Nanobody design against Gp44

This site on Gp44 poses a problem of mixed chemistry. Greasy helical side chains lie among charged ones, and a neighboring loop exposes backbone groups that need hydrogen-bond partners. A binder has to accommodate all of these at once. The structures and binding effects described here are computed predictions, not experimental results.

Target sequence: MDHRLSSRIDAPYSDSEKAEDMRMMRIVLADYTRNGIATMTESEKVTYLSASLLSAYQLIRSVAGDEWVRSWLEAALYDVKNNPCAVEIRKPS

Starting nanobody: DVQLQASGGGSVQAGGSLRLSCVASQNIEDAISVGWYRQVPGSQRERVALIQLDDINYAGSVEGRFTISRDNAKNSIYLQMNNLKPEDSAVYYCRAYLPSSYWGQGTQVTVSS

Folding the sequences together gives this model.
Amino acid sequence: MDHRLSSRIDAPYSDSEKAEDMRMMRIVLADYTRNGIATMTESEKVTYLSASLLSAYQLIRSVAGDEWVRSWLEAALYDVKNNPCAVEIRKPS
Amino acid sequence: DVQLQASGGGSVQAGGSLRLSCVASQNIEDAISVGWYRQVPGSQRERVALIQLDDINYAGSVEGRFTISRDNAKNSIYLQMNNLKPEDSAVYYCRAYLPSSYWGQGTQVTVSS
Repeated sequence: MDHRLSSRIDAPYSDSEKAEDMRMMRIVLADYTRNGIATMTESEKVTYLSASLLSAYQLIRSVAGDEWVRSWLEAALYDVKNNPCAVEIRKPS
Repeated sequence: DVQLQASGGGSVQAGGSLRLSCVASQNIEDAISVGWYRQVPGSQRERVALIQLDDINYAGSVEGRFTISRDNAKNSIYLQMNNLKPEDSAVYYCRAYLPSSYWGQGTQVTVSS
């Protein structure tokens, strides 16, 4: 089973699809920074990110359907079990 | 898919230096993050150094001694390891995250006292 975390769960995963996933994630990460995540307390970061996750989760269910989301969640569970976290919040200077 | 080839490991005495290299099979300039992780037997892989967008982050235990860098023209990521200590001994893995993870095969670093 392919456990790829991407906007495209079914194989194959083309170079153009990878590039679009990278482009979109860069935009979203920049938005978190612009909204001041780096200066939040640890409790505020968790609350903010939880709300962000819940919002995206409901919206993607509406756009892509529950079967797509179920498959994505299976890949996410696999990833958390097998890989360390891949990104960090930049520390304020 | 993206394939990563790690190299540069070896055996050195404490206080020595090594330079690790990781070559990707395709351009990874726009990867969300690229970095180096290390693993000792019986433990999880731990972050050593990470380039995320334009930011660089190090594990506290290596800050000031290790330097991560990249050469996008060569699809390569490097880890310069100076003032090595026995506790730095591990298998070092490079990773590219697009938001899928692609891992190198690992390269052993052994530091003797």

Numbering is sequential along each chain, without an antibody numbering scheme. Initially, the nanobody's CDR1 and CDR3 loops cover target helix residues M22 and M25, while residues from all three CDRs and the framework line the target loop from N83 to R90. Each variant makes one swap in the nanobody and is compared with the parent sequence, the best design up to that point.

Variant 1. The swap is L to E at position 53, in CDR2, where leucine rests against target R26. It is predicted to strengthen binding and enters the parent sequence. E53 forms a salt bridge with R26, which also gains a hydrogen bond to the backbone of binder A31. Removing a greasy group from charged surroundings may matter as much as pairing the charges.

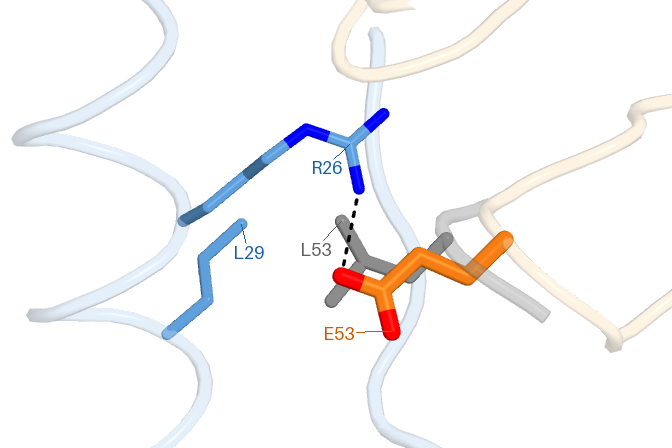
L to E at position 53 with target R26 and L29, showing the old side chain in gray, the new one in orange and target residues in blue. Dashes in these pictures mark polar contacts in a single prediction; the discussion ignores those that don't recur across predictions.

Variant 2. S to M at position 101 replaces a CDR3 serine that only grazes target D79 and N83. The calculation disfavors it. Methionine does lie against N83, but this polar patch probably offers little reward for a hydrophobic side chain.

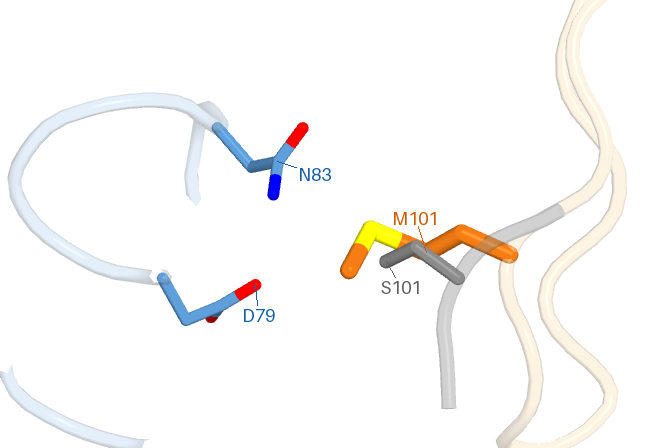
S to M at position 101, with target D79 and N83.

Variant 3. In CDR3, Y to A at position 97 removes a ring that contacts target M25, A86 and V87. Binding is predicted to weaken. Alanine just brushes target M22 and A86, likely leaving unfilled the nonpolar space between helix and loop.

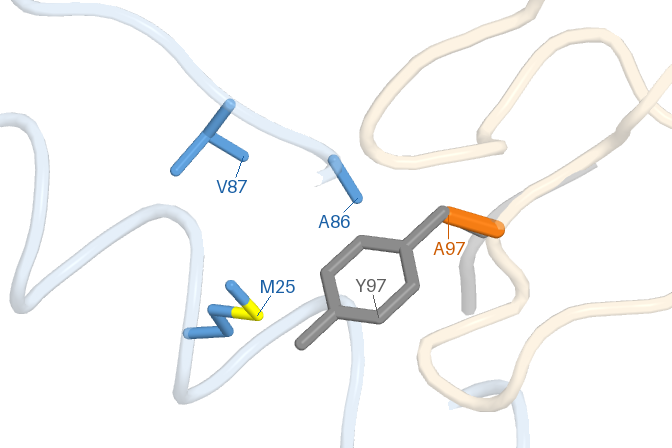
Y to A at position 97, with target M25, A86 and V87.

Variant 4. D to A at position 54 changes a CDR2 aspartate in marginal contact with target R90. Predicted binding is about the same, so the parent sequence stays. Alanine makes no lasting contact, suggesting that this acid contributes little.

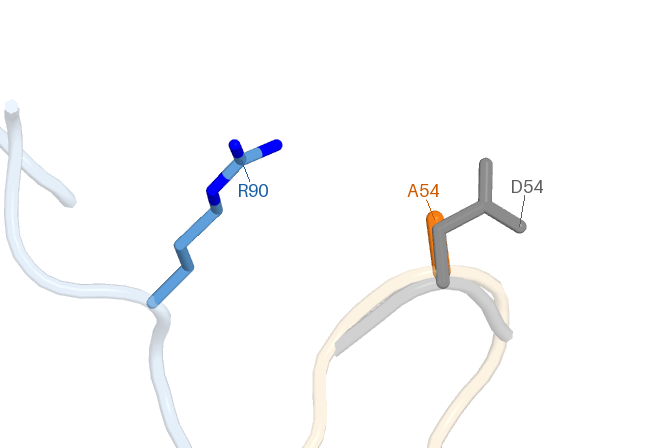
D to A at position 54, with target R90.

Variant 5. E to G at position 53 removes the glutamate paired with target R26. The calculation shows little difference, and glutamate is kept. Glycine has no steady target contact, so the salt bridge appears dispensable. The earlier gain may owe more to losing leucine.

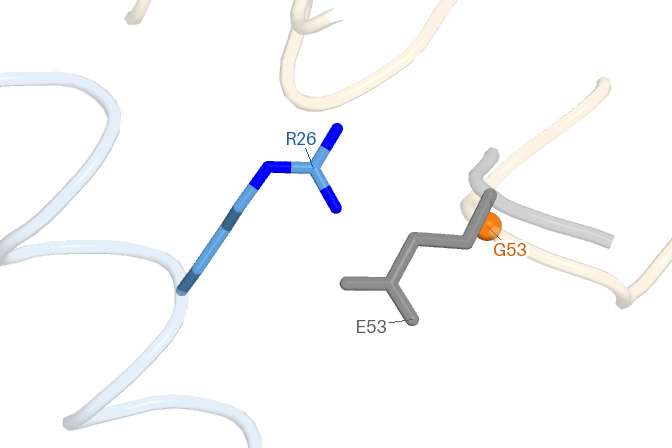
E to G at position 53, with target R26.

Variant 6. Y to R at position 97 exchanges the ring lying on target M25, A86 and V87 for a charged chain. This variant is predicted to bind far worse. The model cannot place the complex reliably, so no new contacts can be described. A positive charge plausibly suits this nonpolar spot even less than alanine does.

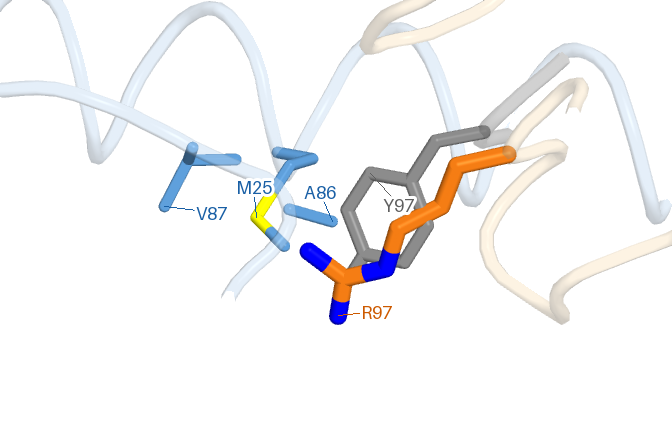
Y to R at position 97, with target M25, A86 and V87.

Variant 7. The swap is L to H at position 98, a CDR3 site touching target K18 and M22. Predicted binding hardly changes, and leucine stays. Histidine keeps the M22 contact, while binder P99 trades target D21 and M25 for K18 and M22. These shifts may roughly cancel.

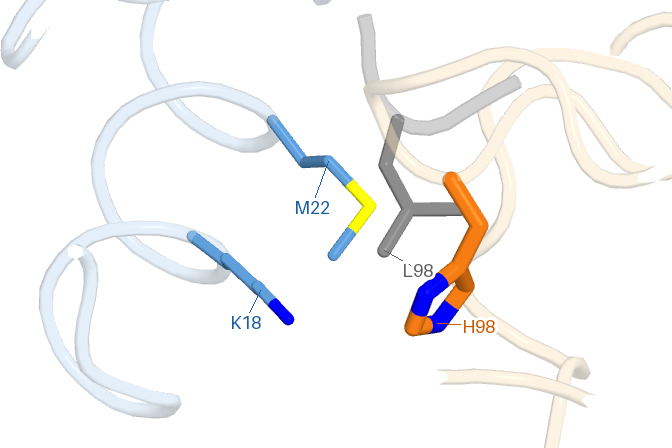
L to H at position 98, with target K18 and M22.

Variant 8. In CDR1, D to N at position 30 neutralizes a residue that touches target M22 and hydrogen-bonds through its backbone to target R26. The calculation is essentially indifferent, and aspartate remains. Asparagine loses the M22 contact but keeps the backbone bond, which needs no particular side chain.

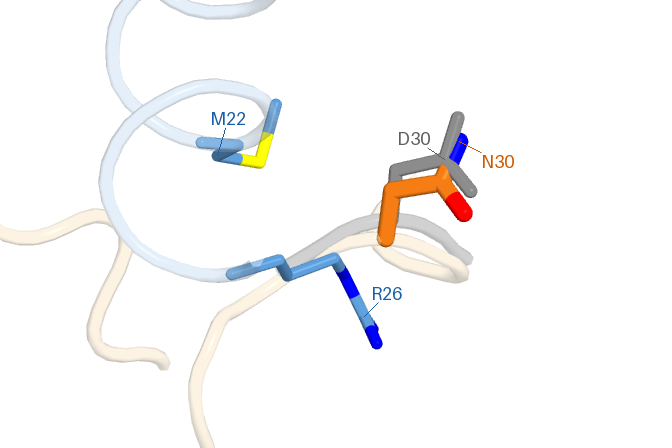
D to N at position 30, with target M22 and R26.

Variant 9. S to R at position 100 lengthens a CDR3 residue that scarcely reaches target S6 and Y13. The variant is predicted to bind better and becomes the parent sequence. Arginine lies against Y13, and binder Q44 and D55 gain hydrogen bonds to the target backbone at K81 and K91, respectively. Longer reach toward the target's N-terminal loop probably helps.

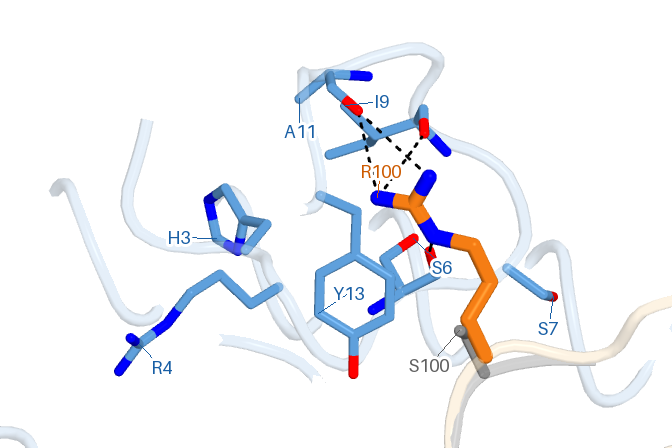
S to R at position 100, with target residues including R4, S6, A11 and Y13.

Variant 10. L to M at position 98 replaces a leucine that now touches target M22 and hydrogen-bonds through its backbone to target Y13. The calculation favors the swap, which joins the parent sequence. Methionine retains only the M22 contact, binder R100 gains a hydrogen bond to the backbone of target R8, and binder Q44 loses its bond. A flexible, unbranched chain may let CDR3 settle better.

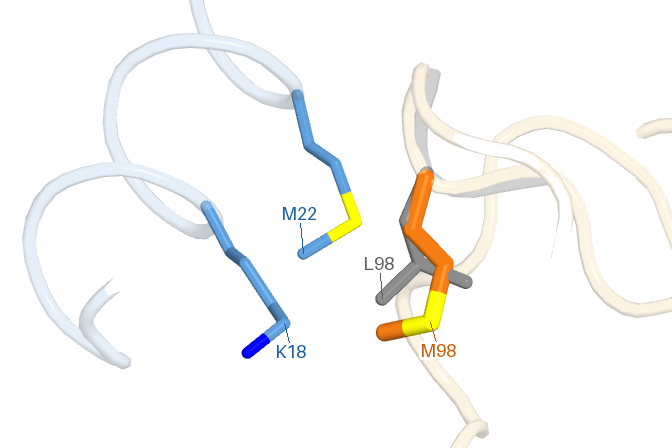
L to M at position 98, with target K18 and M22.

Variant 11. M to Y at position 98 puts an aromatic ring where methionine meets target M22. It is predicted to weaken binding. Tyrosine touches target K18 and M22 and makes a backbone hydrogen bond to Y13, while binder E53 stops packing against target R90. The richer local contacts do not explain the outcome, though a rigid ring may fit less comfortably.

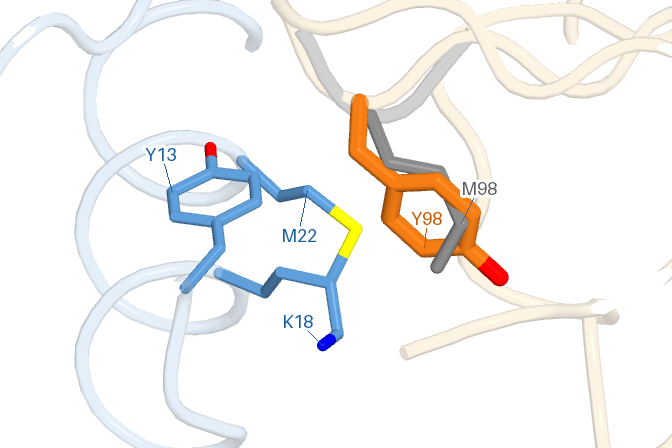
M to Y at position 98, with target Y13, K18 and M22.

Variant 12. S to H at position 33 enlarges a CDR1 serine that hydrogen-bonds to the backbone of target A86. Predicted binding weakens greatly. Histidine keeps the bond and presses against A86, but binder R45, L50 and E53 lose packing on target P84, V87 and R90, respectively. Its bulk probably displaces the target loop.

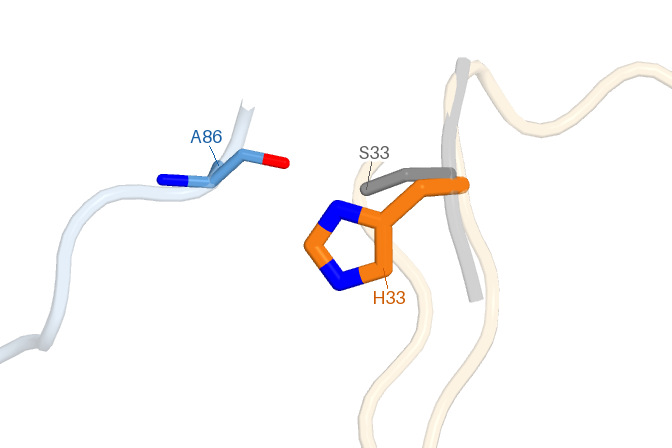
S to H at position 33, with target A86.

Variant 13. Y to M at position 102 replaces a CDR3 ring resting on target K18. The variant is predicted to bind worse. Methionine finds no stable partner, and binder Y37 and R95 lose their hydrogen bonds to the backbone of target C85. The ring may both cover the lysine and help position nearby binder residues.

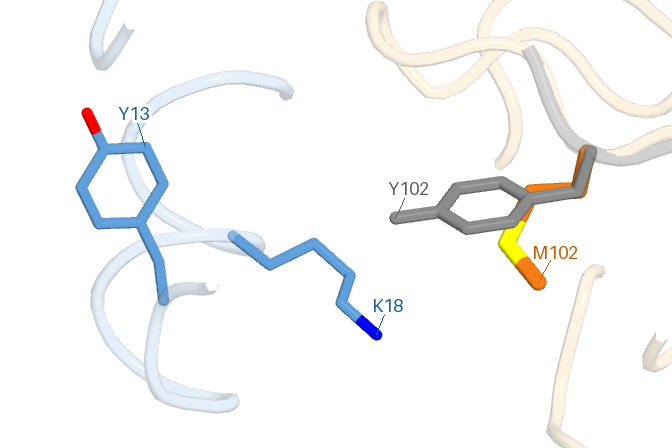
Y to M at position 102, with target Y13 and K18.

Variant 14. D to F at position 30 again changes the residue that touches target M22 and bonds through its backbone to R26. Binding is predicted to stay much the same, so aspartate is retained. Like asparagine, phenylalanine keeps only the backbone bond, suggesting that side-chain identity matters little here.

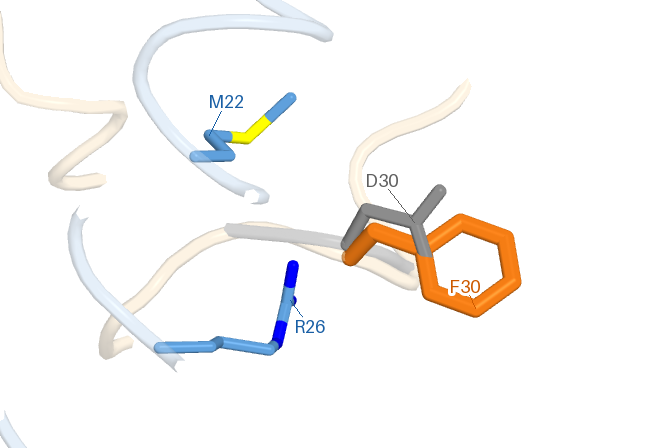
D to F at position 30, with target M22 and R26.

Variant 15. S to F at position 33 substitutes a nonpolar ring for the serine bonded to the backbone of target A86. The calculation strongly disfavors it. Phenylalanine touches A86 without the hydrogen bond, and binder Y37, R45 and L50 lose contacts with target C85, P84 and V87, respectively. Since histidine keeps the bond and also fares badly, size is the likelier problem.

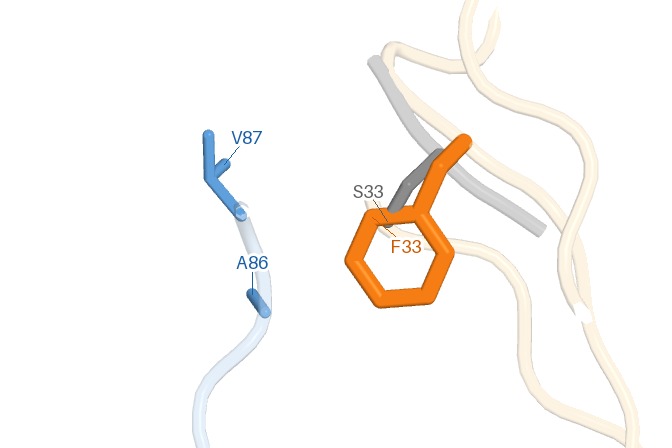
S to F at position 33, with target A86 and V87.

Variant 16. R to S at position 100 removes an arginine that now lies on target Y13 and hydrogen-bonds to the backbone of R8 and A11. This reversal is predicted to weaken binding, and arginine stays. Serine only skims target R4, L5 and Y13, and a new hydrogen bond from binder Y102 to target K18 apparently cannot compensate.

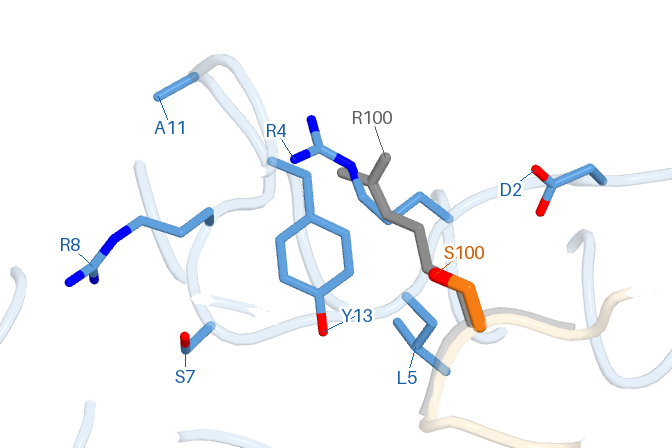
R to S at position 100, with target residues including R8, A11 and Y13.

The best design overall is variant 10, combining L to E at position 53, L to M at position 98 and S to R at position 100. It is predicted to bind far better than the starting nanobody, with a confidently modelled interface.

Final sequence: DVQLQASGGGSVQAGGSLRLSCVASQNIEDAISVGWYRQVPGSQRERVALIQEDDINYAGSVEGRFTISRDNAKNSIYLQMNNLKPEDSAVYYCRAYMPRSYWGQGTQVTVSS

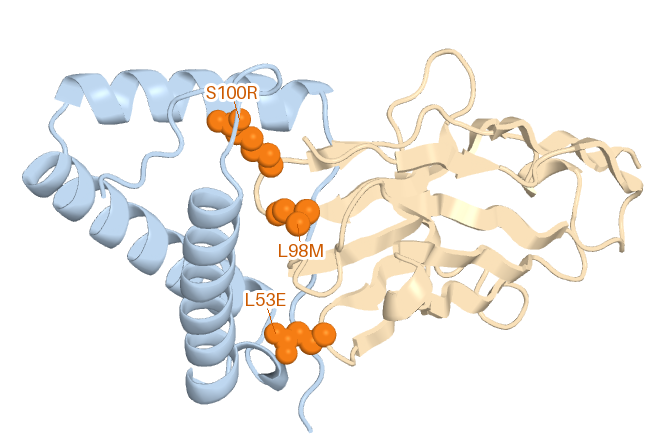
The final complex, with the target in pale blue, the binder in pale orange and side chains that differ from the start as orange spheres.

The predictions favor a binder that covers the target's nonpolar residues and fits closely along its loop backbone. They favor tyrosine at binder position 97 against target M25, A86 and V87, a small serine at 33 bonding to A86, and tyrosine at 102 against K18. Flexible methionine is preferred at 98 over target M22, as is arginine at 100, reaching target R8, A11 and Y13. Binder Y37, Q52, R95 and W103 also hold the target loop in the model, although no variant tests them.

Binder positions 30 and 54 appear tolerant, and at 53 glutamate and glycine do about equally well. The calculations argue against rings at 33, alanine or arginine at 97, tyrosine at 98, serine at 100, methionine at 101 or 102, and leucine at 53 beside target R26.